A phenylalanine in a loop of the target, ribulose-phosphate 3-epimerase from the Terrabacteria group, lies at the heart of the site this nanobody faces.

Target sequence: MSRIAASVLAADFGRLGEVVAESEAAGVDRFHLDVMDGHFVPNLTFGPVVIEAIRKRTDRPLDVHAMVREPERLAPDLVRAGADLLAFHLEATPHPHRLLEAIRGLGAKAGIAVNPGTPVEALADLLELTDQVLLMSVNPGFAGQRFIERTYRRLETLVRMRRDEGLGFEIAVDGGVKPENAGRLAGLGADVLVAASGLYNGRPVAENLAAYREALGDPGGALPR

Starting nanobody: QVQLVESGGGSVQAGGSLRLSCAASGNTSKIPIMGWFRQGPGKEREGVASILLEDDVSYYTDSVKGRFTISQDNAKNTIYLQMNSLKPEDTAMYFCAGLSLESASEGDYAAINYWGRGTQVTVSS

Co-folded model of the target and the binder:
């Protein structure tokens, strides 16, 4: 059963407390928190201060997605601020093996994200240390992008790699995930779907979440055989 | 539309203090986070301090912890950076920045960083 992670930066961030309370009441499984440094990606956010504010308002898992150069430098601050999982980009460090170990040593789950153009096979020697692979289905750090169709093939490749080595890491998909593609992503093996504008779009969060849940299951029929 | 205007920059001897102000105007009701960035000569812009206005929660980069304090005056839509024990390496153009979600109508997330024009801080040895 795929879980829905709520991407808070797509919401009305000026009402952060209300957004978190509404999302939690609606039944989102996790929160997804983007940290951008203006160097690895063009956009910039305020990382640790946002994480701390959200941590104070919920006990739900906080999946932090660090789109920053030299993620080693910021990782302790992000975990201290409240990250339960910290994902960094493979492309952001020459020492991803060391960083995965460091994040786990700080007491958080360690994730690794890959950009749309980076072969997922580049992760092969890291997967034993990895709690989550975050598969980007858009180019990170830009708003308003559309889902990249190549993601389905990349997801299939990751699922095969996990199966072939008997590993248990989660696969999360982030970027352009909507009810229309959620069922296919889940069917192909995505464990976590990061929902942004499909969850925060002016309609009630509970209504939008129900559309994702319907796409993931068969609410009008019996369990498939 | 939001405008950010910094003030309070100047020259000071090492060990001195300066207080920067950043006044926000326009449709400011939707700026949840403000902060300060700086760019030294030949260096990339870096974060200094930030504040989540609703919760009054602040963050500081390691190089300024204990010396700089970010604060706000909600009534004036203004944030401040009190800079104490200034060092020559604090010399930089200081920029106020604000995050708002109003600029995106479509997409998985939107992040917009409003920027001031900057105010120069020069710390002489």

That residue is F46. At the start it touches the binder's I33, F37, S50 and L99, while target F13 meets CDR1 and CDR3, and CDR2 lies along the helix carrying V49. Numbering is sequential along each chain rather than by an antibody scheme. All structures and binding outcomes here are computed, not measured. Each step makes substitutions in the running best and is compared with it.

What does E54M/Y59L do in CDR2?

Result: Predicted binding is weaker, and the starting design remains the running best. M54 rests against target G14, which glutamate only grazed. L59 keeps target P48 and V49 and adds E52, but loses the tyrosine's contact with D77. The shorter reach may be the cost, though neither substitution is tested alone.

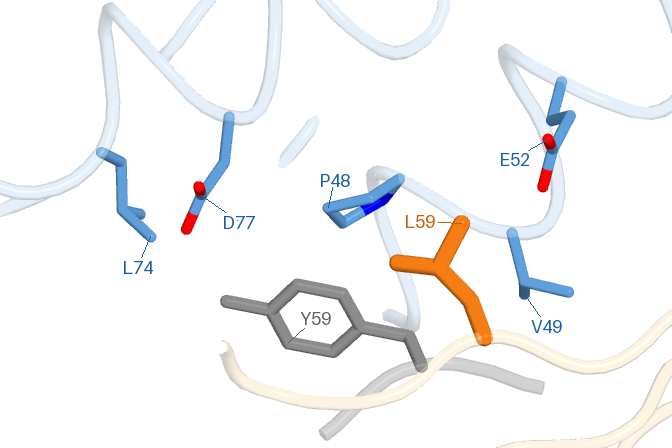
Y59L near target P48, V49, E52 and D77, with the old side chain gray, the new one orange and target residues blue. Dashes in these pictures mark polar contacts in a single prediction; a bond that most other predictions lack is treated as absent in the text.

How does G35A/L99R, in CDR1 and CDR3, fare?

Result: The pair comes out behind in the prediction and is dropped. A35 gains contact with target F46, and R99 touches F13 and F46 as leucine did, but binder I33 loses F13. A charge between two aromatic rings may be unwelcome, or position 35 may lack room.

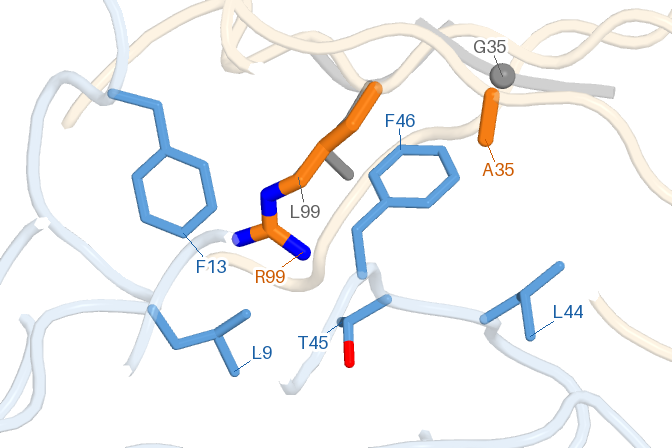
L99R and G35A beside target F13, L44 and F46.

What happens with L101S/D108E/A111H in CDR3?

Result: Predicted binding is much stronger, and this becomes the running best. Where leucine simply leaned on target D12 and F13, S101 hydrogen-bonds to D12 and the F13 backbone. E108 settles against target S197, which aspartate hardly reached. H111, replacing an alanine with little contact, touches target L9 and F13 and hydrogen-bonds to the L9 backbone. Binder Y109 shifts from L9 and M36 to A11 and D12. Satisfying this loop's polar groups plausibly helps, but the credit cannot be divided.

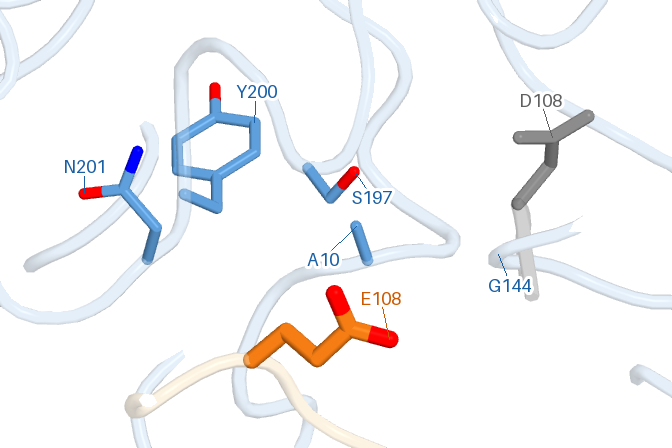
D108E near target A10, S197 and Y200, with the old binder laid onto the new pose.

What about A97D/S101G, also in CDR3?

Result: This is a far poorer predicted binder, so neither substitution stays. G101 has no lasting target contact, giving up the serine's hydrogen bonds. D97 puts a carboxylate against target F46, which alanine only brushed. Both lost bonds and a charge in greasy surroundings could contribute.

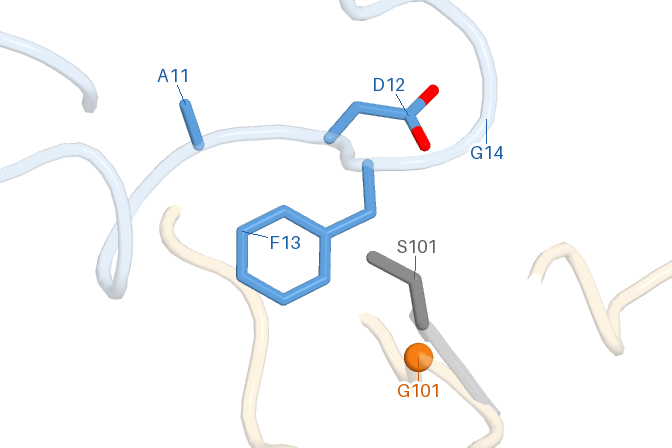
S101G beside target D12, F13 and G14.

How does P32V in CDR1 compare?

Result: It outperforms the running best in silico and takes its place. Valine touches target F13 and G14 just as proline did, so its own contacts do not explain the gain. Elsewhere, binder L52 picks up target L16 and A97 picks up F46, while I33 loses F13. Removing proline's constraint may let the loops settle differently.

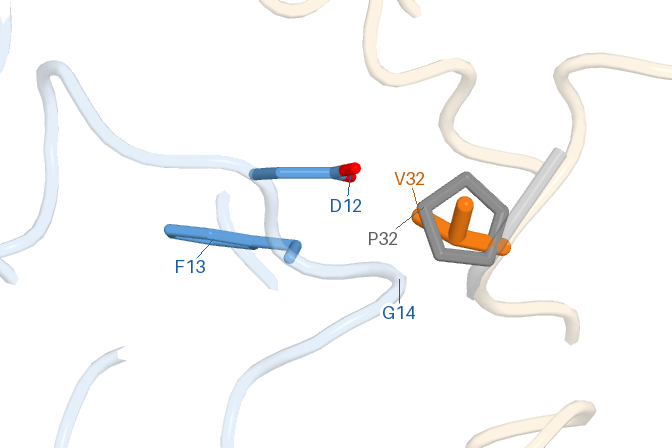
P32V next to target D12, F13 and G14.

What follows from A97Y/E108I in CDR3?

Result: The design ranks far worse and is set aside. Y97 meets target L44 instead of F46, and I108 adds N201 to the S197 contact. Binder L99 loses target T45, and H111 loses a hydrogen bond to the A11 backbone. A bulky ring at 97 may displace the loop, although the isoleucine could share the blame.

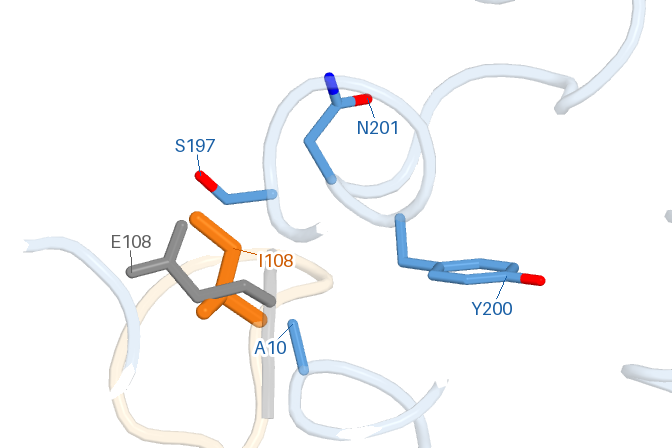
E108I near target S197, Y200 and N201.

And A97T on its own?

Result: Predicted binding weakens, so alanine stays. Threonine still touches target F46, but binder L99 again loses T45. With aspartate and tyrosine also appearing in losing designs, the likely reading is that this spot suits a small, nonpolar side chain.

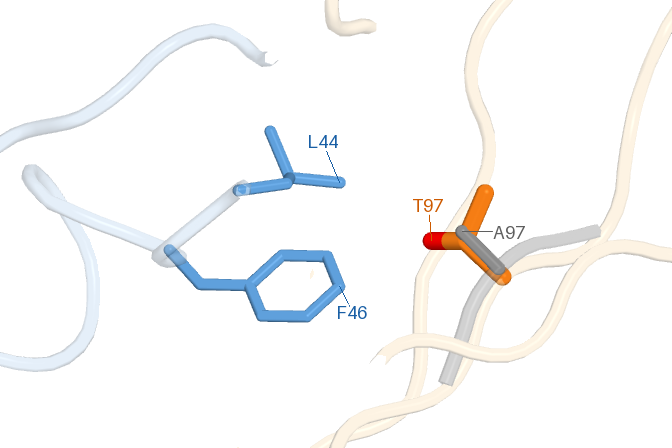
A97T beside target L44 and F46.

What does E54S/V57L do in CDR2?

Result: It comes out ahead in the prediction, and both substitutions join the running best. S54, like glutamate, only skims target G14. V57 had just a light touch on target V49 and K56, whereas the longer leucine lies against V49, E52 and A53. Better coverage of this helix is the likelier cause, though the two are not separated.

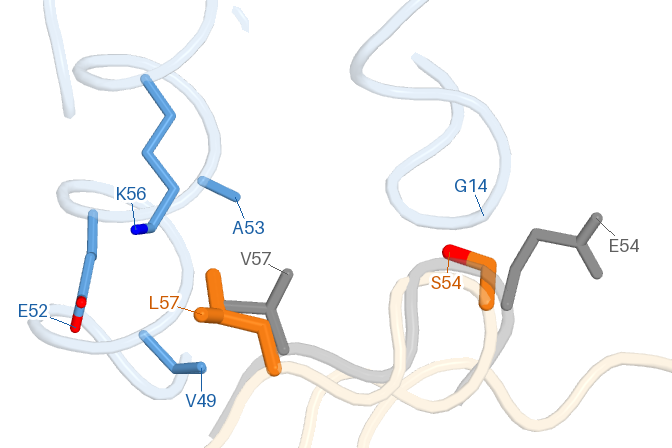
V57L and E54S with target G14, V49, E52 and A53.

How does E108Y in CDR3 fare?

Result: The prediction is essentially unchanged, and glutamate is kept. Tyrosine rests on target S197 as glutamate does, suggesting that this contact does not depend on a negative charge.

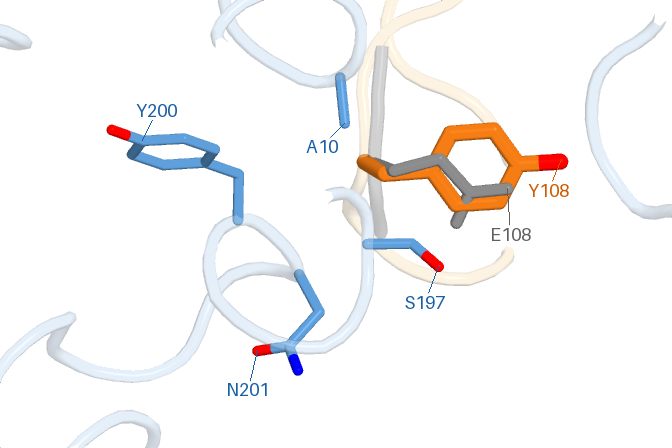
E108Y near target S197, Y200 and N201.

What happens with L99F in CDR3?

Result: It underperforms in silico, and leucine remains. The ring keeps target F13, T45 and F46 and adds L44, but binder S101 loses its contact with D12 and Y59 loses V49. The extra bulk may disturb other parts of the interface, so more contact at one position need not help.

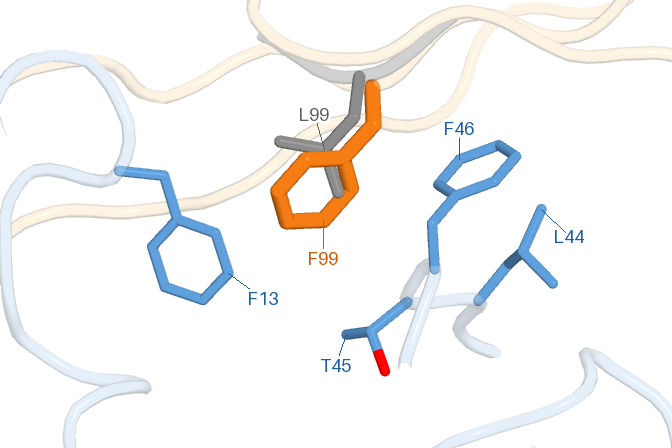
L99F among target F13, L44, T45 and F46.

What about H111Y, further along the same loop?

Result: Predicted binding is much weaker, so histidine is retained. H111 hydrogen-bonds to the backbone of target L9 and A11 and nestles against L9 and F13. Tyrosine loses all of this and merely grazes N43. Histidine's compact ring and its nitrogens appear to fit where the longer phenol cannot.

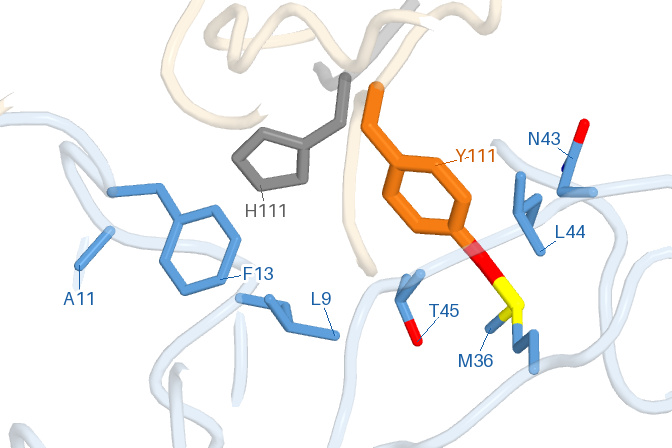
H111Y with target L9, A11, F13 and N43.

How does G35R/Y109R, in CDR1 and CDR3, compare?

Result: The pair falls far behind in the prediction and is discarded. R109 stays against target A11 and D12 and forms a salt bridge with D12, but loses the tyrosine's backbone hydrogen bond to A10. R35, where glycine scarcely met F46, touches target L44 and hydrogen-bonds to the T45 backbone. Meanwhile binder F37 loses F46 and I33 loses V49. The new polar bonds apparently do not repay these losses.

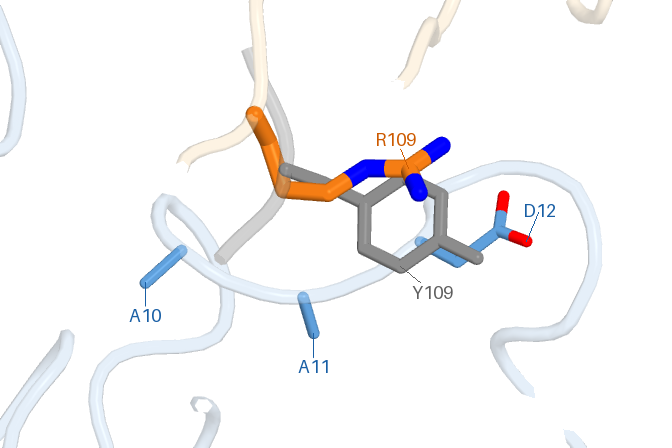
Y109R beside target A10, A11 and D12.

What does G35Q do alone in CDR1?

Result: It ranks worse, leaving glycine in place. Glutamine hardly reaches target L44, and, as with arginine, binder F37 loses F46 and I33 loses V49. A long side chain here probably crowds its neighbours off the target.

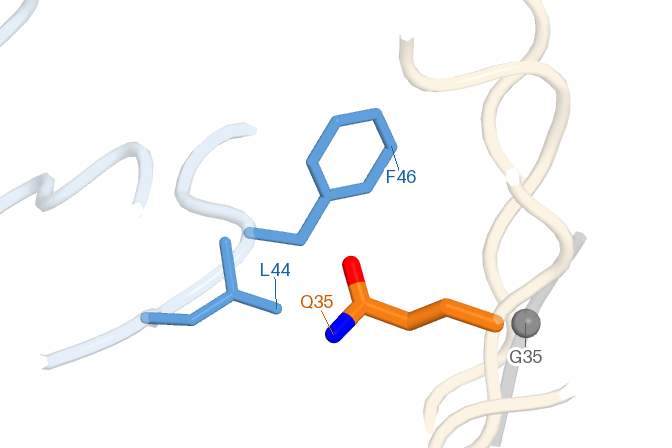
G35Q near target L44 and F46.

How does N113F in CDR3 turn out?

Result: This is a poorer predicted binder and is not carried forward. Asparagine both touches target L44 and hydrogen-bonds to its backbone. Phenylalanine touches L44 and F46 but cannot make that bond, which seems to be worth more than the added nonpolar contact.

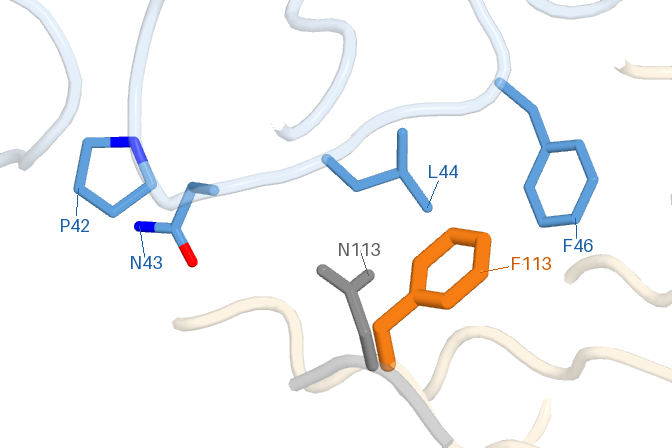
N113F beside target N43, L44 and F46.

What follows from S50A/L52F/Y59F in CDR2?

Result: Predicted binding is weaker, and the running best stands. A50 adds target V49 to its F46 contact. F52 lies against V49, V50 and A53, where leucine made only glancing contacts. F59 extends to R80 and A81 but loses the tyrosine's hydrogen bond to D77, although binder T61 gains one. Binder L57 also loses V49. The missing hydroxyl or crowding along the helix could be responsible.

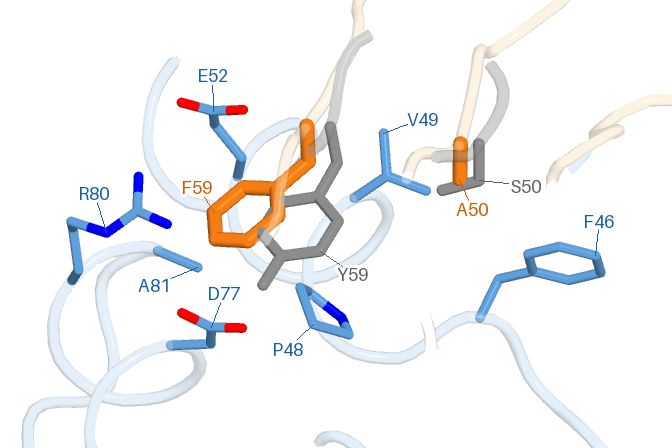
Y59F and S50A with target F46, P48, V49, D77 and R80.

What about Y109F in CDR3?

Result: The two designs are about level in the prediction, and tyrosine stays. Phenylalanine preserves the backbone hydrogen bond to target A10 and the contacts with A11 and D12, so the hydroxyl appears dispensable.

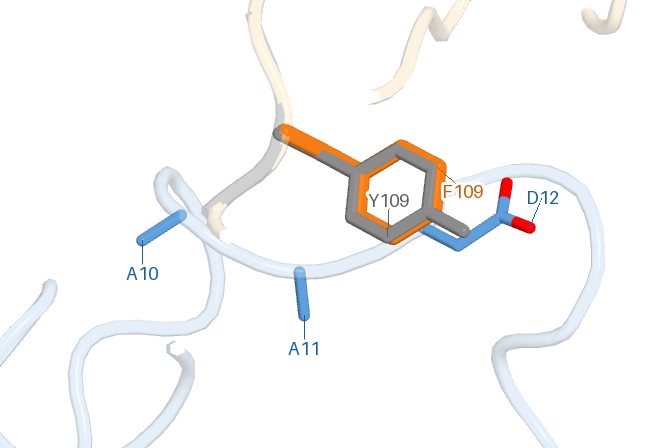
Y109F beside target A10, A11 and D12.

The best design overall carries P32V/E54S/V57L/L101S/D108E/A111H. It is a far better predicted binder than the start, and its interface is modelled with confidence.

Final nanobody: QVQLVESGGGSVQAGGSLRLSCAASGNTSKIVIMGWFRQGPGKEREGVASILLSDDLSYYTDSVKGRFTISQDNAKNTIYLQMNSLKPEDTAMYFCAGLSSESASEGEYAHINYWGRGTQVTVSS

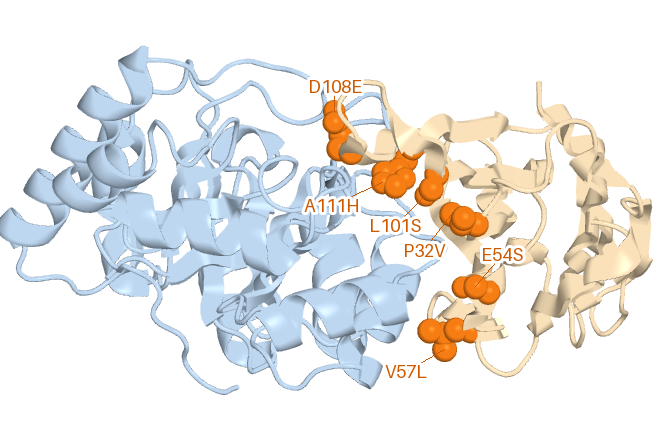
The whole final complex, with the target pale blue, the binder pale orange and side chains that differ from the start as orange spheres.

What does this target want from a binder?

Around target F13, L44 and F46, the predictions favor a closely fitted, mostly nonpolar surface: binder V32, I33, F37, L99 and W115, with small residues at 35 and 97. Against the target's loop backbone, they favor well-placed hydrogen-bonding side chains: H111 for L9 and A11, S101 for F13, and N113 for L44. Histidine at 111 has the clearest support from a single substitution.

Along the V49 helix, the favored design has leucine at 57 and tyrosine at 59, whose hydroxyl reaches target D77. Position 109 accepts tyrosine or phenylalanine, and 108 accepts glutamate or tyrosine. Salt bridges from binder E44, E46, D55 and D62 to target R69, R73, R57 and R80, respectively, complete the modelled interface, though no step tests them.

The predictions disfavor added bulk at 35, 97 or 99, and designs that put charge there also fall behind. Above all, they argue against trading a hydrogen bond to the target's backbone for a larger aromatic ring.